The target is a CbiX/SirB N-terminal domain-containing protein from Desulfomicrobiaceae.

Target sequence: MHGWIVLAHGSREPRARESFERLVARLGTMVPDRTVVPAYFSLGEPDLPTQVGSLAAAGVRHIRILPLFLLDGVHLRRDIPALVAELAQRWPAVEVRLEPGLHDDPGLLALLAQRLRG

Starting nanobody, numbered sequentially along the chain: QVQLQESGGGLVQAGGSLRLSCAASGSPFRPYLMGWYRQAPGKEREFVAGIRYYVITDYADSVKGRFTISRDNAKNTVYLQMNSLKPEDTAVYYCAVLEDPTEDEDYYDPDDMDYWGQGTQVTVSS

Predicted complex (target, then binder):
């Protein structure tokens, strides 16, 4: 059984958090054969540790984390990997895997190029 | 606005123990980082211990093995258990919070902290 966490930075602005949560809900309807839930790196609930714990308590044994980050910054390179490593140690019976960010995703580049062409 | 209230300081003999606490109120978010800093007379404020996501702890080299930081997320409270105290631990101890980390390299720089407590005095006599 596989669980997916879509991870956003977070925001002090409630409309931004609600928009992200709607995005994740929409993604879940597009891939209904898997569990897809949101989490926040900062400035929102649930945070990543809470969501990993919730999935683990629900019996999920394979958790994949998709960072919704467009830039290859310090959070994506260092902070999130360190947090994921700590959570994997906390839940040793659960495989926790961090997916690549979006900054080099061919699908994102194709979308952006399409928008630029008009 | 976030308010921080430290407690638990005092006078103790060398080799003794103290437990500091700091309660945070007024934030709609659980802070990313809560930490302890200290300032001895005539010195710069320095990092002592920090806890991120209530799971990742960090310590200054001078206190490793003697101090333990912990966090009660339900109460938004951070604790510092200080054992084997030495006279050089004498300082005003400050609680600090960083709500949202930046893309900078060092979380524990005092200049980057968002909120500070008023401080609690710890005095260790020889």
């Amino acid at each position: 059984m596989h669980g997916w966490i879509v991870l956003a930075h977070g925001s002090r602005e409630p409309r931004a958090r609600e928009s992200f949560e709607r995005l994740v809900a929409r993604l879940g309807t597009m891939v209904p054969d898997r569990t897809v839930v949101p989490a926040y790196f900062s400035l929102g609930e649930p945070d990543l540790p809470t969501q990993v714990g919730s999935l683990a308590a629900a019996g999920v044994r394979h958790i994949r984390i998709l960072p919704l980050f467009l830039l290859d910054g310090v959070h994506l390179r260092r902070d999130i990997p360190a947090l994921v490593a700590e959570l994997a140690q906390r839940w040793p019976a659960v495989e926790v895997r961090l997916e690549p960010g979006l900054h080099d995703d061919p699908g994102l580049l194709a979308l952006l190029a399409q928008r630029l062409r008009g | 606005q976030v308010q921080l209230q430290e407690s638990g300081g005092g006078l103790v003999q060398a080799g003794g123990s103290l437990r500091l606490s700091c309660a945070a109120s007024g934030s709609p978010f659980r802070p990313y980082l809560m930490g302890w800093y200290r300032q001895a007379p005539g010195k710069e404020r320095e990092f002592v211990a920090g806890i991120r996501y209530y799971v990742i702890t960090d310590y200054a080299d001078s206190v490793k093995g003697r101090f333990t930081i912990s966090r009660d997320n339900a109460k938004n409270t951070v604790y510092l258990q200080m054992n084997s105290l030495k006279p050089e631990d004498t300082a005003v101890y400050y609680c600090a919070v960083l709500e949202d980390p930046t893309e900078d390299e060092d979380y524990y720089d005092p200049d980057d902290m968002d909120y500070w407590g008023q401080g609690t005095q710890v005095t260790v006599s020889s």

All structures and outcomes here are computed predictions, with no laboratory measurement behind them.

Trial 1 tests Y53R in CDR2. Given this edit, the binder is predicted to bind far worse than its parent, the best design so far. Binder Tyr53 lies against the target's Phe41, Pro49 and Leu83 and hydrogen-bonds to the Phe41 backbone. The arginine variant cannot be placed reliably, plausibly because a charge suits such nonpolar surroundings poorly. The parent stays.

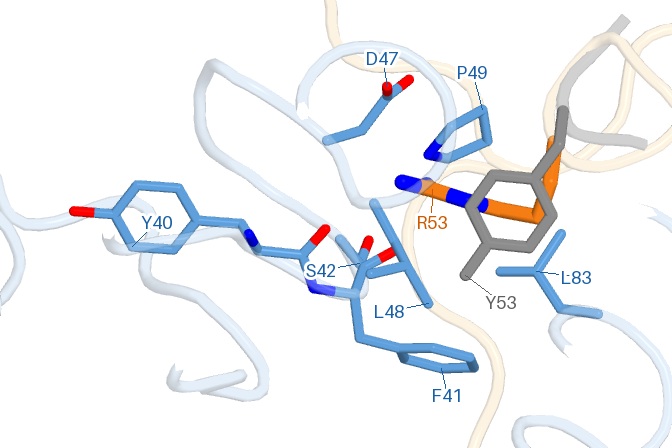
Y53R, laid onto the parent's pose near target Phe41, Pro49 and Leu83, with the old side chain gray, the new orange and target residues blue. Throughout, dashed lines are the polar contacts of just the one model drawn; the text goes by what most predictions agree on, which may be fewer bonds.

Trial 2 combines Y32K, E103V and E105P. For binding, the set is predicted to be highly detrimental. In the parent, Tyr32 of CDR1 contacts target Phe41. In CDR3, Glu103 hydrogen-bonds to the backbone of target Val74 and His75, while Glu105 only grazes Arg78. Valine cannot make those side-chain hydrogen bonds, but with no dependable model of the variant, the blame cannot be divided.

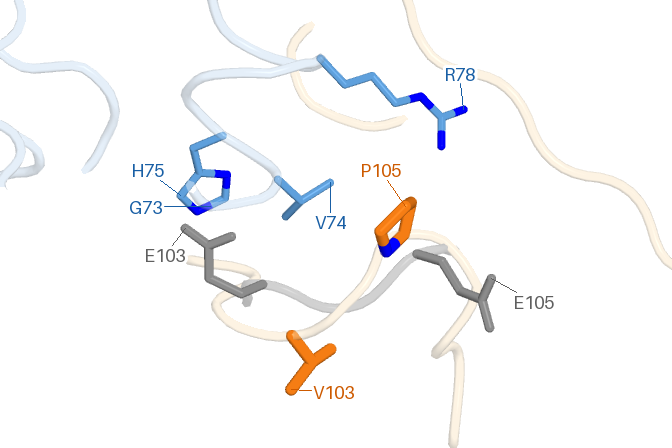
E103V and E105P beside target Gly73, Val74, His75 and Arg78.

Trial 3 pairs F29Q with D100Q. Basically, these edits push predicted binding sharply downward, leaving the pose uncertain. Binder Phe29 in CDR1 rests among target Arg12, Arg17, Leu43 and Gly44, and Asp100 in CDR3 hydrogen-bonds to His9 and Ser42. Glutamine replaces both an aromatic ring and a short, charged hydrogen-bond acceptor, and either loss could matter.

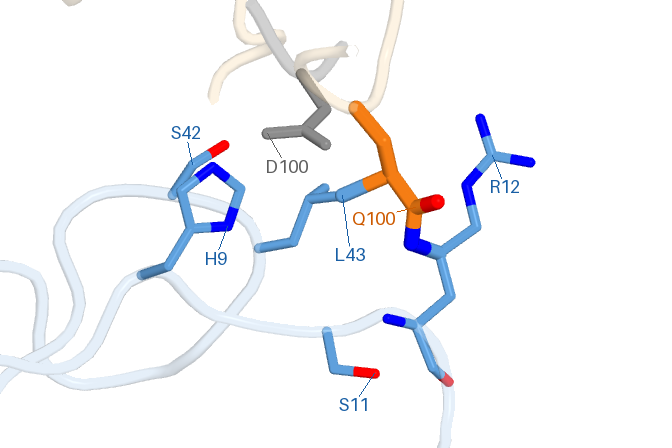
D100Q near target His9, Ser42 and Leu43.

Trial 4 makes F29V and Y54L. With both, the binder is expected to bind much more weakly. Valine offers less surface than Phe29 to target Leu43 and the neighboring arginines, and leucine cannot reproduce the hydrogen bond from Tyr54 in CDR2 to target Asp47. No trustworthy complex emerges to show which matters, and the starting design remains the parent.

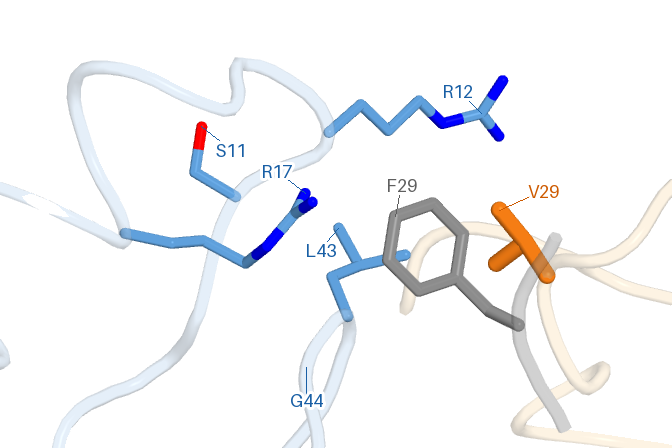
F29V among target Arg12, Arg17, Leu43 and Gly44.

Trial 5 tests V55I in CDR2. For binding, it is expected to be beneficial. Val55 touches Glu86 and Arg90 on a target helix; isoleucine keeps both and also reaches Leu83 and Leu87. The extra carbon probably fills out this hydrophobic patch. Elsewhere, binder Arg30 gains a salt bridge to target Asp47. This variant becomes the parent.

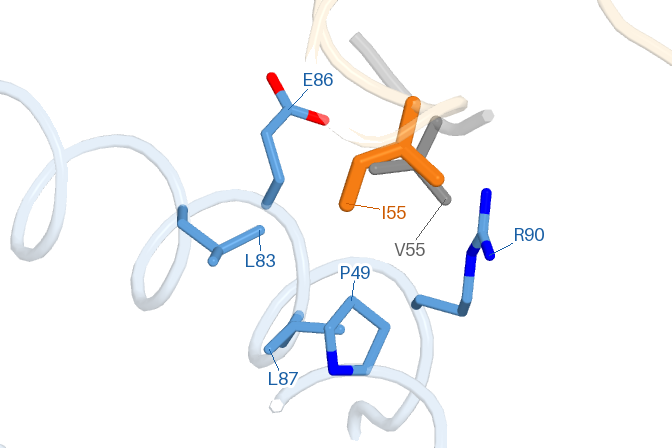
V55I beside target Leu83, Glu86, Leu87 and Arg90.

Trial 6 makes D100S. Basically, it pushes computed binding a long way down. Serine keeps the hydrogen bond to target Ser42 and the contact with Leu43, but loses the bond to His9. Binder Tyr32 also leaves target Phe41, and Tyr53 loses its bond to the Phe41 backbone and its contact with Pro49. New contacts from binder Pro101 to Ser42 and Tyr107 to Arg78 do not compensate. Aspartate's hold on both His9 and Ser42 may help seat the whole binder, and it is retained.

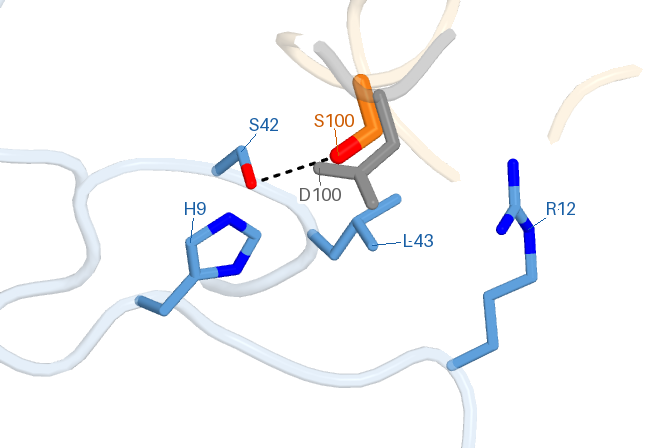
D100S near target His9, Ser42 and Leu43.

Trial 7 brings together Y54F, I55V and I56R. If the binder receives all three, it is predicted to bind far worse. In this parent, Tyr54 meets target Pro49, and Ile56 sits against Leu83 and Glu86. The set undoes the gain at position 55 and puts a charge beside Leu83. Either could hurt, but the variant's placement is too uncertain to judge any edit separately.

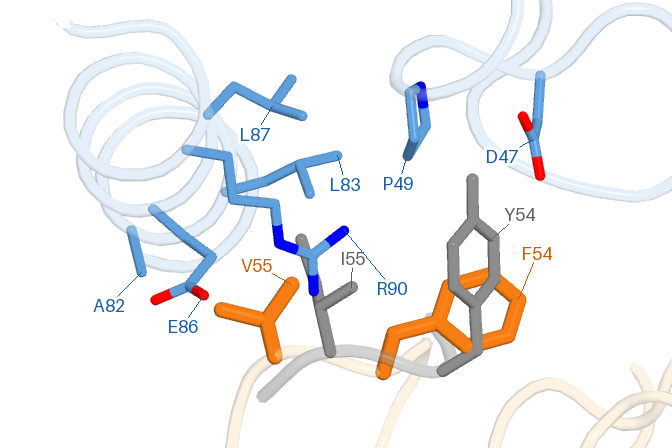
I55V and Y54F near target Pro49, Leu83, Glu86 and Leu87.

Trial 8 pairs R30Y with Y53I. For binding, the pair is predicted to be severely detrimental. Tyrosine at position 30 cannot keep the salt bridge to target Asp47. Isoleucine gives up the bonds Tyr53 now makes to the Tyr40 and Phe41 backbone, and its branched shape may fit poorly. Without a credible pose, these remain possibilities.

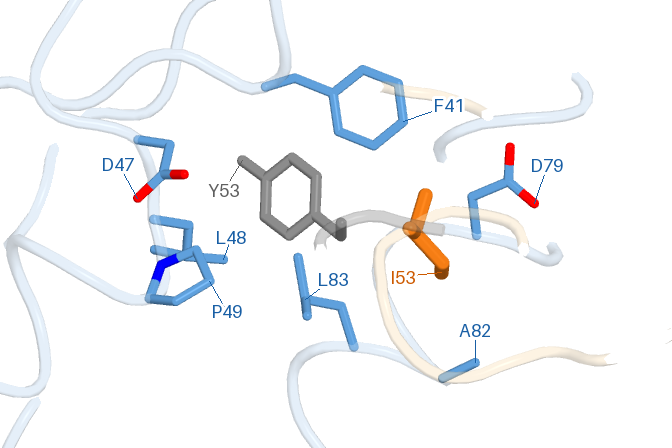
Y53I among target Phe41, Asp47, Pro49 and Leu83.

Trial 9 combines F29Y, R52N and E103G. Basically, they drive expected binding steeply downward. The edits add a hydroxyl to the ring beside target Leu43, remove binder Arg52's salt bridge to Asp79, and delete the side chain bonded to the Val74 and His75 backbone. The model finds no convincing arrangement, and the individual costs are unknown.

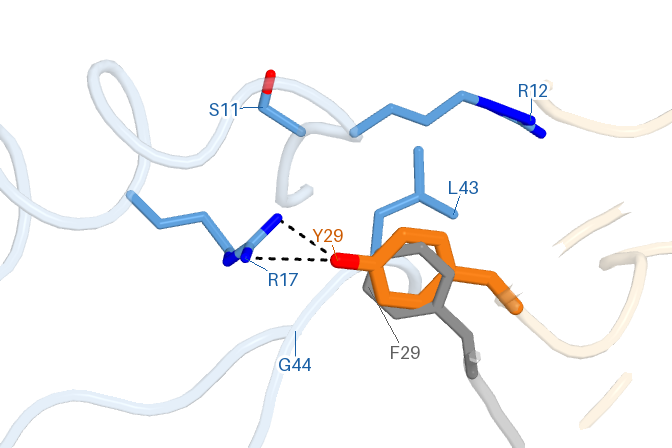
F29Y among target Arg12, Arg17, Leu43 and Gly44.

Trial 10 tests D100Q alone. Given this edit, the binder is expected to bind far worse, and its position on the target becomes unclear. Glutamine can form hydrogen bonds, but it is longer than aspartate and uncharged. Together with the serine result, this suggests that target His9 and Ser42 need aspartate's particular reach or charge.

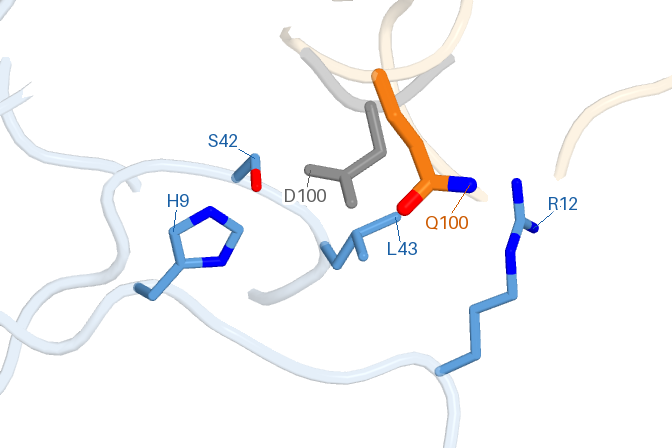
D100Q beside target His9, Arg12, Ser42 and Leu43.

Trial 11 makes E105I. For binding, it is predicted to be roughly neutral. Glu105 only brushes target Val74 and Arg77, and isoleucine is similarly peripheral to His75 and Arg78. Exchanging a charged side chain for a hydrophobic one probably matters little because neither engages the target. The parent keeps Glu105.

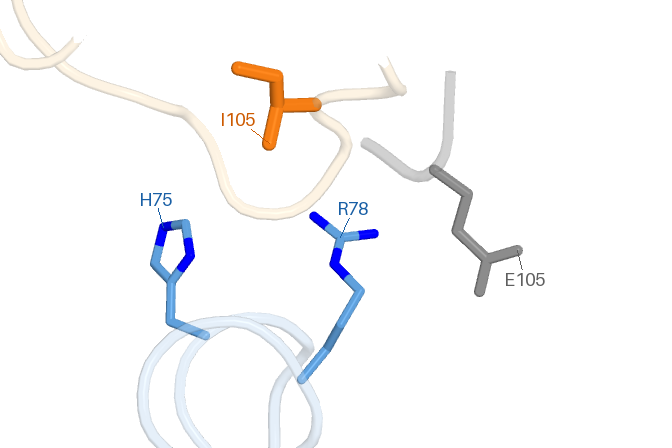
E105I near target His75 and Arg78, with the old binder laid onto the new pose.

Trial 12 pairs D100V with E103M. Basically, this pushes modelled binding far downward, with no reliable complex. Both binder carboxylates become nonpolar groups, unable to hydrogen-bond as before to target His9 and Ser42 or to the Val74 and His75 backbone. Position 100 is already sensitive alone, so this says little about Glu103 itself. The V55I design remains the parent.

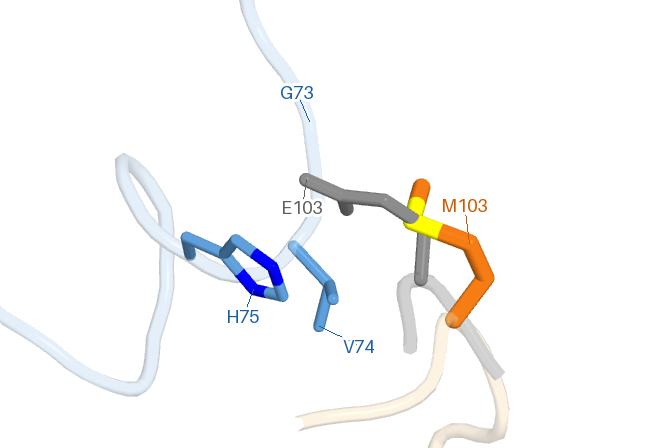
E103M beside target Gly73, Val74 and His75.

Trial 13 combines Y32V, Y53M and T102N. With these edits, the binder is predicted to bind better. Position 32 moves from target Phe41 to Ser42. Met53 keeps contact with Phe41 and Leu83 and adds Asp79, while giving up Asp47, Pro49 and the tyrosine's backbone bonds. Asn102, like threonine, only skims His75.

The neighbors adjust too. Binder Tyr54 takes over a hydrogen bond to the Phe41 backbone and touches Asp47, the Ile55 backbone bonds to Arg90, and Ile56 loses contact with Leu83. Flexible, nonpolar methionine may let CDR2 settle differently, although no edit can be credited alone. All three pass into the new parent.

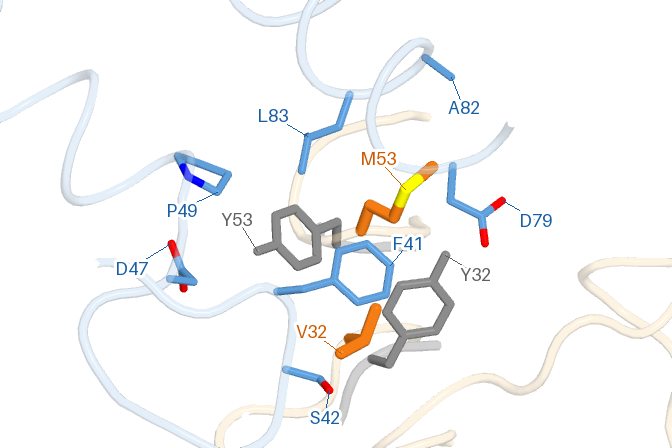
Y53M and Y32V near target Phe41, Ser42, Asp79 and Leu83.

Trial 14 tests Y54S. For binding, it is expected to be detrimental. Serine forms a hydrogen bond to target Asp47, but loses the ring's packing against Asp47 and Pro49 and the bond to the Phe41 backbone. A small polar group apparently cannot make up for these, so Tyr54 stays.

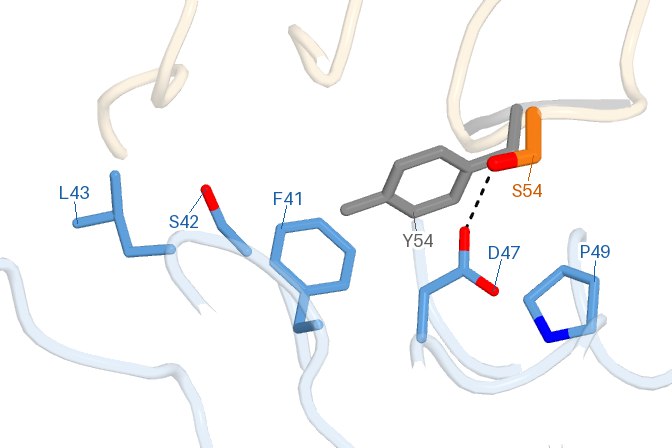
Y54S near target Phe41, Asp47 and Pro49.

Trial 15 pairs R30K with Y54F. Basically, the pair pushes predicted binding upward. Where Arg30 forms a salt bridge with target Asp47, Lys30 reaches both Glu45 and Asp47. Phe54 keeps the ring against Asp47 and Pro49 without the bond to the Phe41 backbone. Set beside the serine result, this suggests that the ring matters more than the hydroxyl, though the gain cannot be assigned to either edit. Both are carried forward.

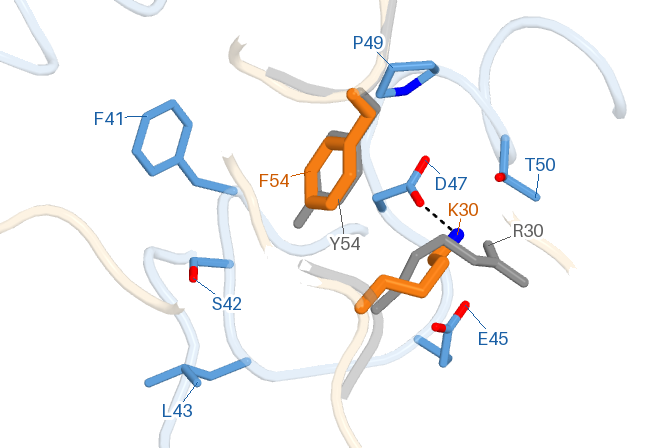
Y54F and R30K near target Glu45, Asp47 and Pro49.

This last variant is the best overall. It carries R30K, Y32V, Y53M, Y54F, V55I and T102N, has a confidently modelled interface, and is predicted to bind far better than the starting design.

Final sequence: QVQLQESGGGLVQAGGSLRLSCAASGSPFKPVLMGWYRQAPGKEREFVAGIRMFIITDYADSVKGRFTISRDNAKNTVYLQMNSLKPEDTAVYYCAVLEDPNEDEDYYDPDDMDYWGQGTQVTVSS

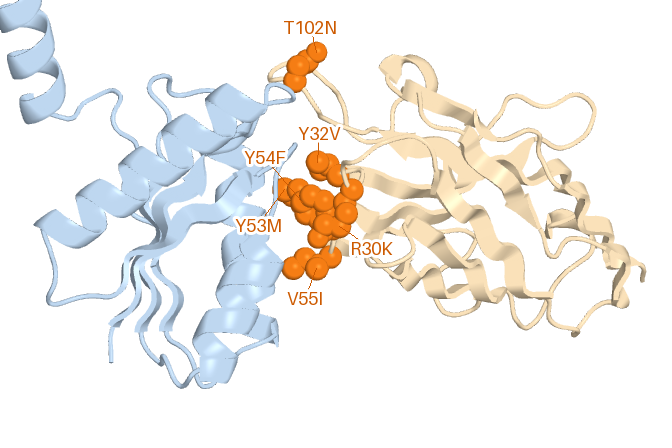
The final complex, with the target pale blue, the binder pale orange and side chains that differ from the start as orange spheres.

Against this target, the predictions favor a largely nonpolar CDR2: methionine at 53 against target Phe41 and Leu83, an aromatic ring at 54 against Pro49, and isoleucine at 55 reaching Leu83 and Leu87, with Ile56 alongside. In CDR1, they favor a positive charge at 30 facing target Glu45 and Asp47, accompanied by Val32 at Ser42 and Phe29 at Leu43, although none of these is tested alone.

In CDR3, the clearest preference is aspartate at 100, bonded to target His9 and Ser42. The best design also retains Glu99 paired with Arg12, Pro101 against Phe41 and His75, Glu103 bonded to the Val74 and His75 backbone, and Tyr107 bonded to Asp79. Peripheral position 105 tolerates isoleucine. The predictions argue against arginine at 53, serine at 54 and replacing Asp100, and they counsel caution at Phe29 and Glu103, where every combination that includes an edit fares far worse.